# Editing a minibinder against ribosomal protein uS8

## The starting design and how it sits

The starting design is a 94-residue minibinder set against the small ribosomal subunit protein uS8 from a Candidatus Moranbacteria bacterium.

Target sequence: MIFDQVADMLSQIRNAQMARSREVVLPASKLKMAVAKVLLESGYLEKVALLKNQEKTSLKITIKYLADGRPKIKGIKKISHPGQRIYVGKDKIAQVKNGFGISIISTSKGVMTGKAAKEAGVGGELICQVW

Starting binder sequence: MDEEIEKLLEEILEKLENGEPPSDETLEKLIKELQKQKANKKAIVYLRVDKNENAYLELDKENGKITLEYTDEKGVKIYLEIEDELKEEEEEEQ

Folding the sequences together gives this model.
Amino acid sequence: MIFDQVADMLSQIRNAQMARSREVVLPASKLKMAVAKVLLESGYLEKVALLKNQEKTSLKITIKYLADGRPKIKGIKKISHPGQRIYVGKDKIAQVKNGFGISIISTSKGVMTGKAAKEAGVGGELICQVW
Amino acid sequence: MDEEIEKLLEEILEKLENGEPPSDETLEKLIKELQKQKANKKAIVYLRVDKNENAYLELDKENGKITLEYTDEKGVKIYLEIEDELKEEEEEEQ
């Protein structure tokens, strides 16, 4: 079975937002950390921490809520899936919601926003879109 | 001693900058080196990333916490929080 660890992380974030939870804790990995960092850099998360607890390193994500109580992340769309990976070239990276959101792309130079990938002149696997 | 801690912190910070968790081996070595310190019970403050001082290390020996705050060049803060590791070794230290 193909497990999609990023889809799992994004689902946990969405579920935590619906439950109005403050944070999500899940097993750490290079890919999850990189995606979480992009979300943090883009202003969608409040805090990202690695939590070392005895034998285990976890990724702790603090959900960002607006002053009126609504979550900062309004929507998430996972693009690449197990069984169908979606790759885009640098010239075909599209804007999300007319520039009000971001795309997250896994490139040879790391995980970054679509805007950053275009500026760096690289394409990659389109992981998700967040707005 | 200070040199070994700096070496471990540089390795940890490089991993964090690349969006990677540090290895458990590196974290365990850092914890061991910090346990050798006879510092104040509250904190050890250690600032070191090149010459920019973009990292802050806090050791709270009484509560068994280590917190590393790293700020990248874009001003984004990433945290490493270690809990209960120092409390497990408290009796052996003193």
């Amino acid at each position: 079975m193909i497990f999609d660890q990023v889809a799992d992380m994004l689902s946990q974030i969405r579920n935590a937002q619906m439950a109005r939870s403050r944070e999500v804790v899940l097993p750490a990995s290079k890919l999850k950390m990189a995606v979480a960092k992009v979300l943090l850099e883009s202003g969608y998360l409040e805090k990202v921490a690695l939590l070392k607890n005895q034998e285990k390193t976890s990724l702790k994500i603090t959900i960002k809520y607006l002053a009126d109580g609504r979550p900062k992340i309004k929507g998430i769309k996972k693009i690449s899936h197990p069984g169908q990976r979606i790759y885009v070239g640098k010239d075909k990276i599209a804007q999300v919601k007319n520039g009000f959101g971001i795309s997250i792309i896994s490139t040879s130079k790391g995980v970054m926003t679509g805007k950053a990938a275009k500026e760096a002149g690289v394409g990659g696997e389109l992981i998700c879109q967040v707005w | 001693m200070d040199e070994e801690i700096e070496k471990l912190l540089e390795e940890i910070l490089e991993k964090l900058e690349n969006g990677e968790p540090p290895s458990d081996e590196t974290l365990e070595k850092l914890i061991k080196e910090l346990q050798k310190q006879k510092a104040n019970k509250k904190a050890i403050v250690y600032l070191r990333v090149d010459k920019n001082e973009n990292a802050y290390l806090e050791l709270d020996k009484e509560n068994g916490k280590i917190t590393l705050e790293y700020t990248d060049e874009k001003g984004v803060k990433i945290y490493l929080e270690i809990e209960d590791e120092l409390k497990e070794e408290e009796e052996e230290e003193q």

All structures and outcomes here come from a structural model, so they are plausible predictions that no measurement has confirmed.

The binder's fourth strand pairs with a target strand, with binder Y79, E81 and E83 making backbone hydrogen bonds to target V48, L50 and K52. Binder V76 and I78 rest against the target helix carrying M33, L40 and E41. The loop after the binder's first helix lies near target S29 and K30, and several salt bridges surround these contacts.

Each trial edits the binder and is compared with the current lead, initially the starting design.

## Trial 1: E28S, I78V and E81M

Binder E28 grazes target K52, I78 rests on target M33, and E81 forms salt bridges with target K47 and K60. The variant underperforms in silico by a wide margin, with no reliable placement on the target. Lost charge pairing or reduced packing could be responsible, but the edits cannot be separated.

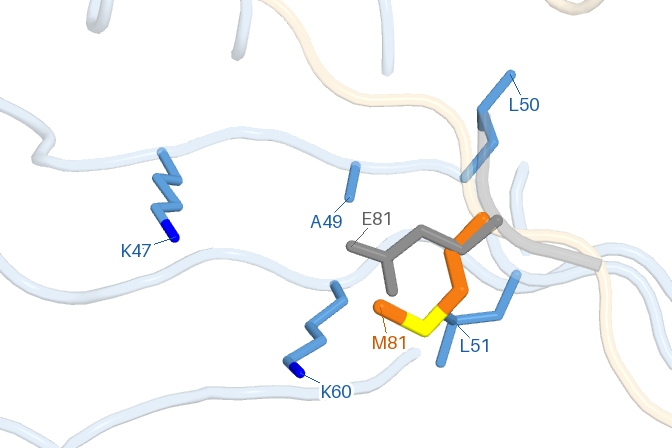
E81M with target K47, A49, L50, L51 and K60; in the close-ups the old side chain is gray, the new one orange and target residues blue. Each close-up shows one of several predicted models, with close polar atoms joined by dashes; a bond that most other predictions lack is treated as absent in the text.

## Trial 2: I82L

Binder I82, in the pairing strand, lies against target K52. Leucine here ranks lower, and the binding arrangement becomes uncertain. Isoleucine branches at its beta carbon, which suits a strand, so its isomer may support this segment less well.

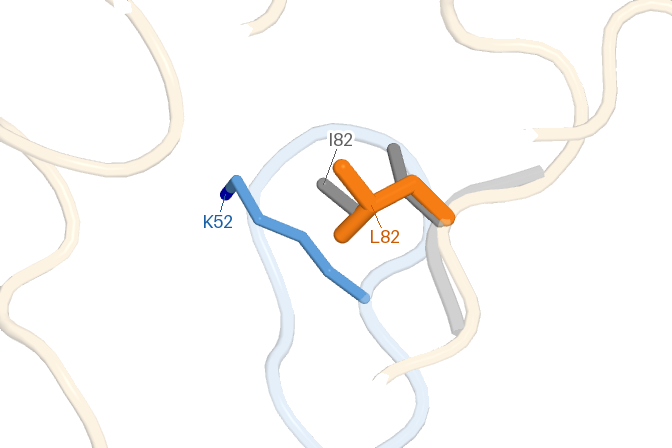
I82L beside target K52.

## Trial 3: L16A

Binder L16, in the first helix, only brushes target M33, K37 and L50. Alanine brings a large predicted loss, and the model cannot settle on a complex. Such light contacts hardly explain this; perhaps the leucine supports the binder's own fold.

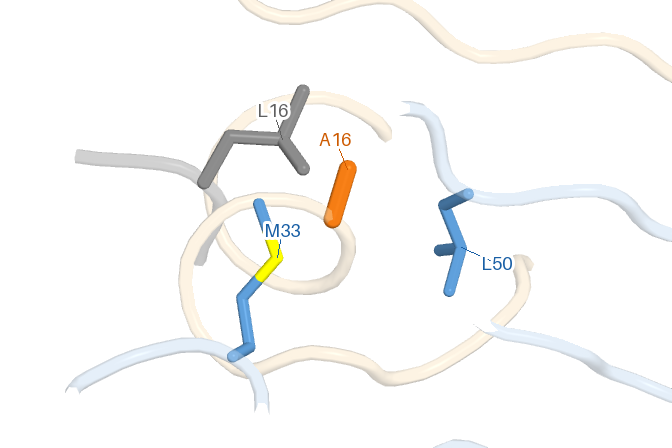
L16A with target M33 and L50.

## Trial 4: D24A, I78W and E81L

Binder D24 pairs with target K52 and hydrogen-bonds to target T57. Binder I78 contacts target M33, while E81 pairs with target K47 and K60. The variant ranks far lower and has no dependable bound structure. Removing acids that face lysines may hurt, as may the bulk of tryptophan.

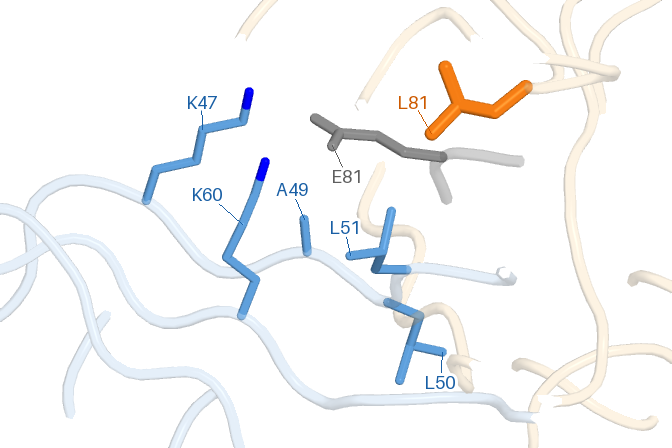
E81L, with the variant laid onto the earlier design's pose, near target K47, A49, L50, L51 and K60.

## Trial 5: P21I, L27E and E85R

Binder P21 sits against target S29, K30 and L50, L27 against target K52, and E85 hydrogen-bonds to the backbone of target Q54. The result is a predicted loss, with the binder's position unresolved. Charging the nonpolar position 27 is one possible cause, though no edit is isolated.

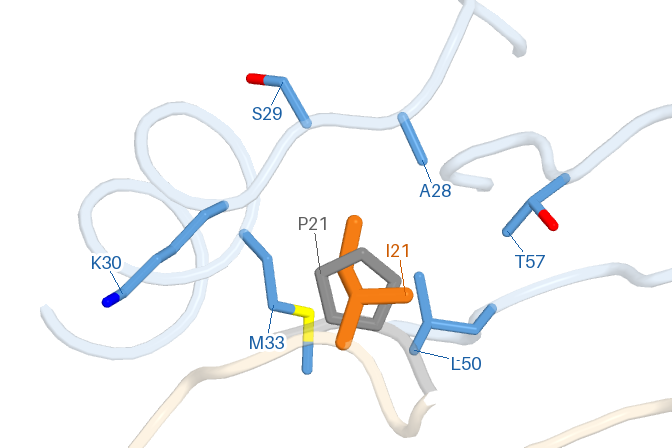
P21I with target A28, S29, K30, M33, L50 and T57.

## Trial 6: P21I and D50G

Binder P21 again starts against target S29, K30 and L50, while binder D50, in a loop, has no lasting target contact. This pair outperforms the starting design in silico and becomes the current lead.

I21 now nestles among target A28, S29, L50 and T57, and G50 stays clear of the target. The branched side chain plausibly fills this patch better, although glycine could help by easing the binder's loop. Trial 5 also contained P21I, so an edit's company matters.

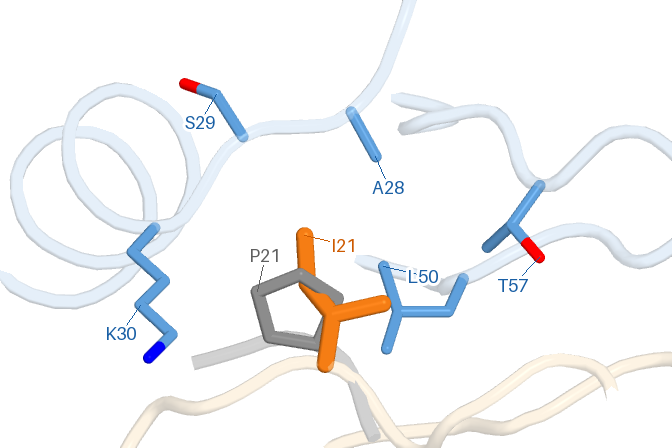
P21I with target A28, S29, K30, L50 and T57.

## Trial 7: E85Y

Binder E85, just past the pairing strand, touches target Q54 and hydrogen-bonds to its backbone. With tyrosine the modelled interface improves, and E85Y joins the current lead. Y85 makes no persistent target contact, so the contacts leave the gain unexplained. The original hydrogen bond appears dispensable.

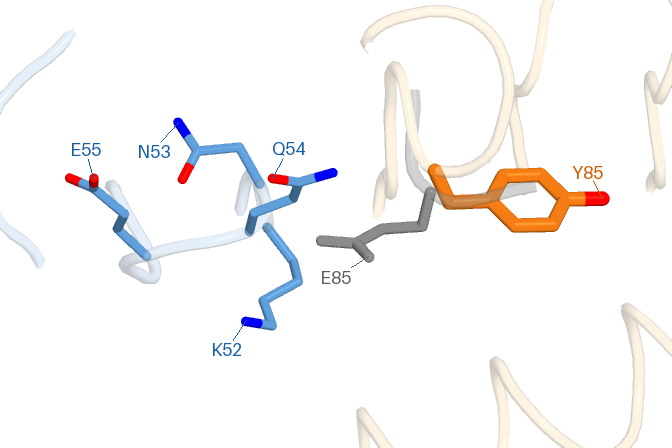
E85Y near target K52, N53, Q54 and E55.

## Trial 8: Y79D, E81I and E88D

Binder Y79 covers target K47 and A49, E81 pairs with target K47 and K60, and E88 skims target Q54. The variant ranks lower than the current lead.

The strand's backbone hydrogen bonds survive, and D88 still skims target Q54. D79 gains a salt bridge to target K47, while I81 touches target L51 but gives up the glutamate's bridges. Binder E20 also loses its bridge to target K30. The new charge pair probably cannot repay those losses and the missing aromatic ring.

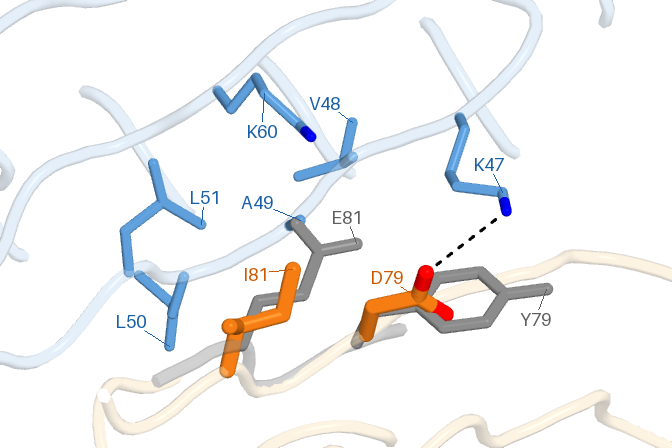
E81I and Y79D with target K47, V48, A49, L50, L51 and K60.

## Trial 9: I82L

Binder I82 still rests on target K52, now within the current lead. The swap produces a large predicted loss. L82 keeps that contact, and binder D24 even gains a salt bridge to target K52, so the contacts do not explain the result. As in trial 2, strand preference or fit within the binder may matter.

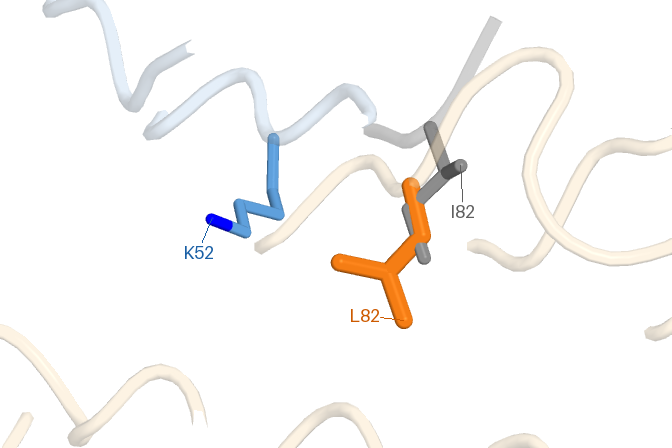
I82L next to target K52.

## Trial 10: E28K, Y79F and I82P

In the current lead, binder E28 forms a salt bridge with target K52, I82 leans on the same lysine, and Y79 covers target K47 and A49. The variant underperforms badly in silico, yielding no trustworthy complex. Proline lacks an amide hydrogen and tends to disrupt strands, and K28 could repel the target lysine. The mild Y79F edit cannot be judged separately.

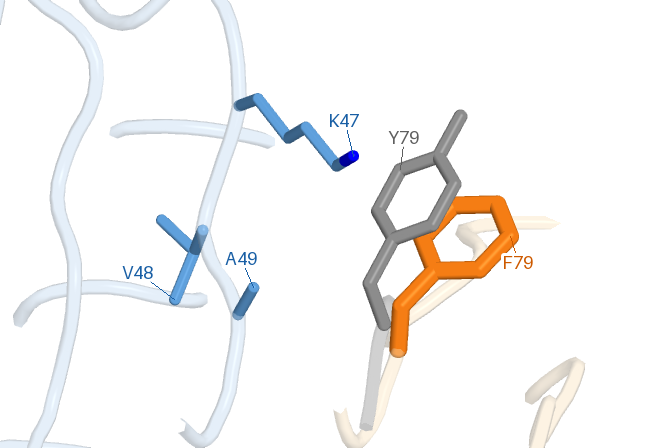
Y79F with target K47, V48 and A49.

## Trial 11: G19L, E20M and Y56K

Binder G19 lightly touches target K30 and M33, E20 forms a salt bridge with target K30, and Y56 has no regular target contact. The modelled interface improves, and all three edits enter the current lead.

L19 lies across target M33, A34 and K37. M20 keeps contact with target K30 without the charge pair, and K56 stays off the interface. Binder V76 also reaches target K37, and binder D24 and K74 regain bridges to target K52 and E41, respectively. Added nonpolar cover on the target helix is a likely contributor, though the credit belongs to the set.

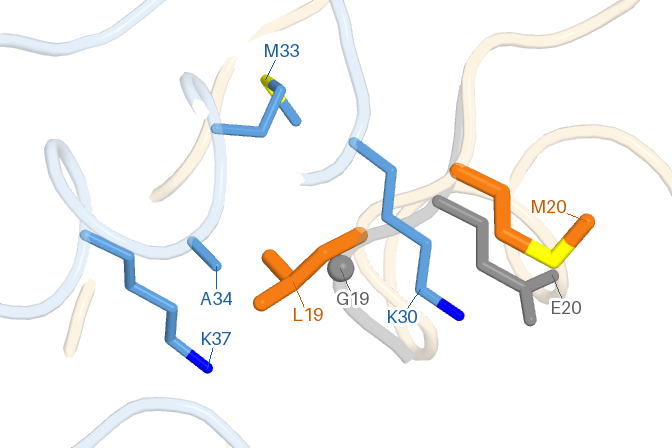
G19L and E20M with target K30, M33, A34 and K37.

## Trial 12: L19E and K77I

Binder L19 spans target M33, A34 and K37, while K77 grazes target L40 and V48. This combination ranks lower. E19 gains a salt bridge to target K37 but leaves M33, binder I78 shifts from target K37 to M33, and I77 remains marginal. Nonpolar cover at position 19 seems worth more than a charge pair, though K77I may share the blame.

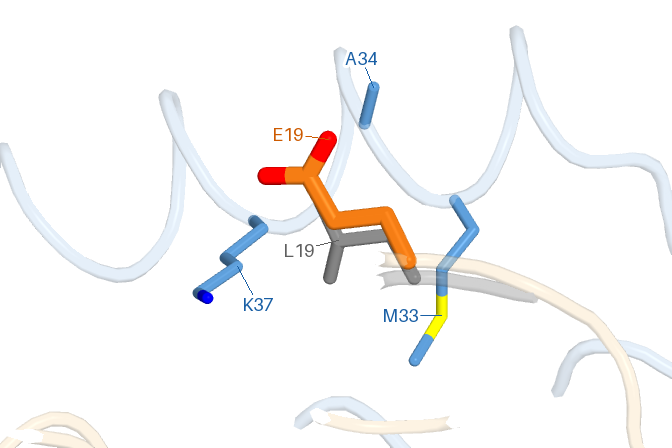
L19E with target M33, A34 and K37.

## Trial 13: V76E, I82Q and K87L

Binder V76 sits against target K37, L40 and E41, I82 contacts target K52, and K87 brushes target Q54. The predicted loss is large, and no convincing placement emerges. E76 would put an acid beside target L40 and E41, and the strand loses beta-branching at both 76 and 82; either could be costly.

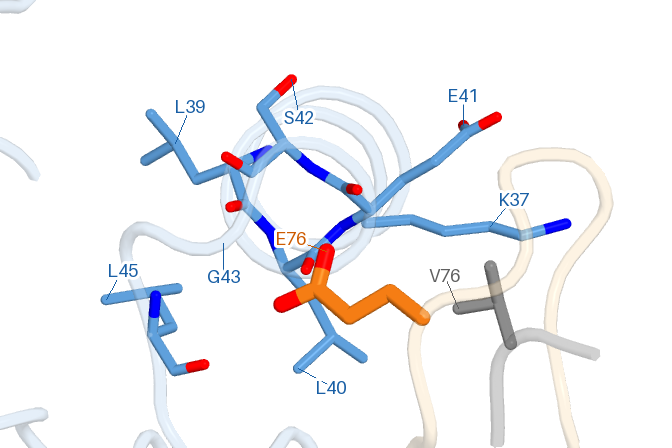
V76E, with the variant laid onto the earlier design's pose, near target K37, L39, L40, E41, S42, G43 and L45.

## Trial 14: I21L and E81Q

Binder I21 touches target A28, S29, L50 and T57, and E81 bridges target K47 and K60. The modelled interface deteriorates sharply.

L21 retains only target A28 and L50. Q81 keeps the backbone pairing and hydrogen-bonds to target K60, but cannot form salt bridges. Binder E28 also loses its bridge to target K52. These conservative-looking edits suggest that exact shape at 21, charge at 81, or both are important.

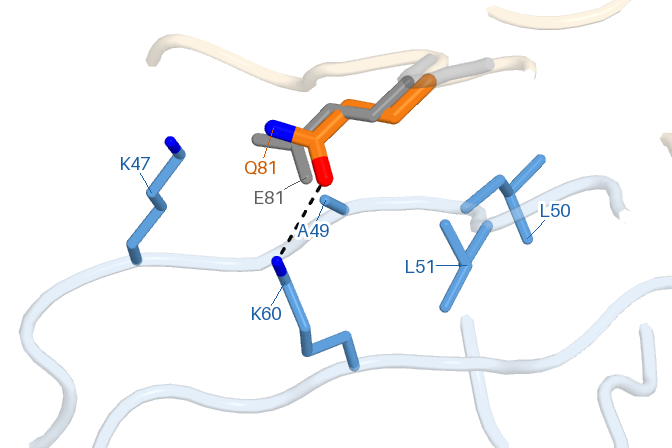
E81Q with target K47, A49, L50, L51 and K60.

## Trial 15: V76L, K77I and E81D

Binder V76 contacts target K37, L40 and E41, K77 skims target L40 and V48, and E81 reaches target K47 and K60. The variant ranks far lower, and its bound position is uncertain. Aspartate keeps the charge but may be too short to reach both lysines, while leucine may fit poorly against the helix.

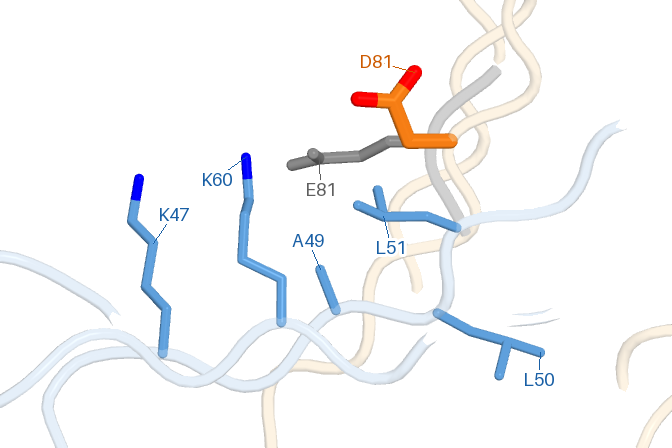
E81D with target K47, A49, L50, L51 and K60.

## Trial 16: I21M

Binder I21 occupies the patch formed by target A28, S29, L50 and T57. Methionine underperforms heavily in silico. M21 keeps target L50 and T57 but loses A28 and S29. Binder M20 also leaves target K30, and E28 loses its bridge to target K52. Since this edit stands alone, it suggests that isoleucine's compact, branched shape helps seat the whole loop.

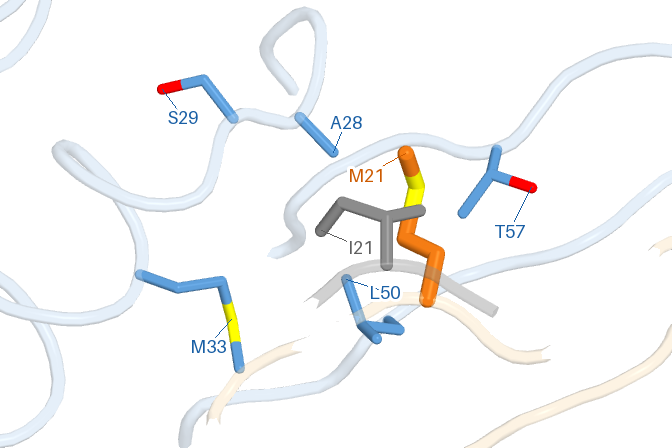
I21M with target A28, S29, M33, L50 and T57.

## Trial 17: L16W, V76N and Y79D

Binder L16 grazes target L50, V76 meets target K37, L40 and E41, and Y79 covers target K47 and A49. A large predicted loss follows, without a credible bound structure. Tryptophan may crowd the binder's fold, while asparagine and aspartate are polar and poor strand formers.

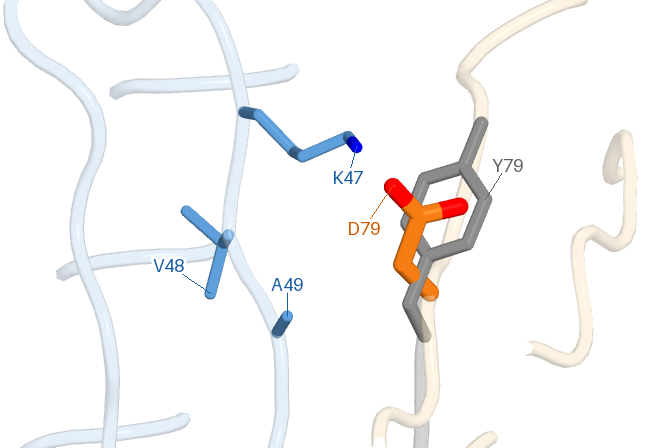
Y79D with target K47, V48 and A49.

## The final design

The best design is the lead from trial 11, carrying G19L, E20M, P21I, D50G, Y56K and E85Y. It ranks far higher than the start, and its interface is predicted with confidence.

Final binder sequence: MDEEIEKLLEEILEKLENLMIPSDETLEKLIKELQKQKANKKAIVYLRVGKNENAKLELDKENGKITLEYTDEKGVKIYLEIEDYLKEEEEEEQ

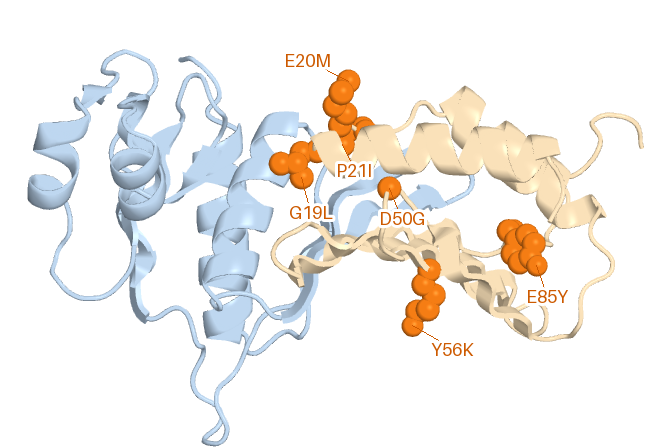
The whole final complex, with the target pale blue, the binder pale orange and side chains that differ from the start as orange spheres.

## What this target wants from a binder

The predictions favor a strand that pairs, through binder positions 79, 81 and 83, with the backbone of target V48, L50 and K52. Isoleucine is preferred over leucine at 82. The best design also keeps V76 and I78 against the target helix, Y79 over target K47 and A49, and L80 on target L50. Every variant replacing E81 ranks lower, which suggests a full-length acid belongs between target K47 and K60, although each had other edits.

In the binder's loop, the predictions favor nonpolar side chains: leucine at 19 over target M33, A34 and K37, and isoleucine at 21 against target A28, S29, L50 and T57, with methionine accepted at 20. Around these, binder D24 and E28 pair with target K52, D72 with target K37, and K74 with target E41.

The computed results argue against shrinking binder L16, putting methionine at 21, or placing proline or polar residues at the strand's nonpolar positions. They also caution against trading nonpolar cover for a salt bridge, and against assuming that a similar side chain will fit equally well.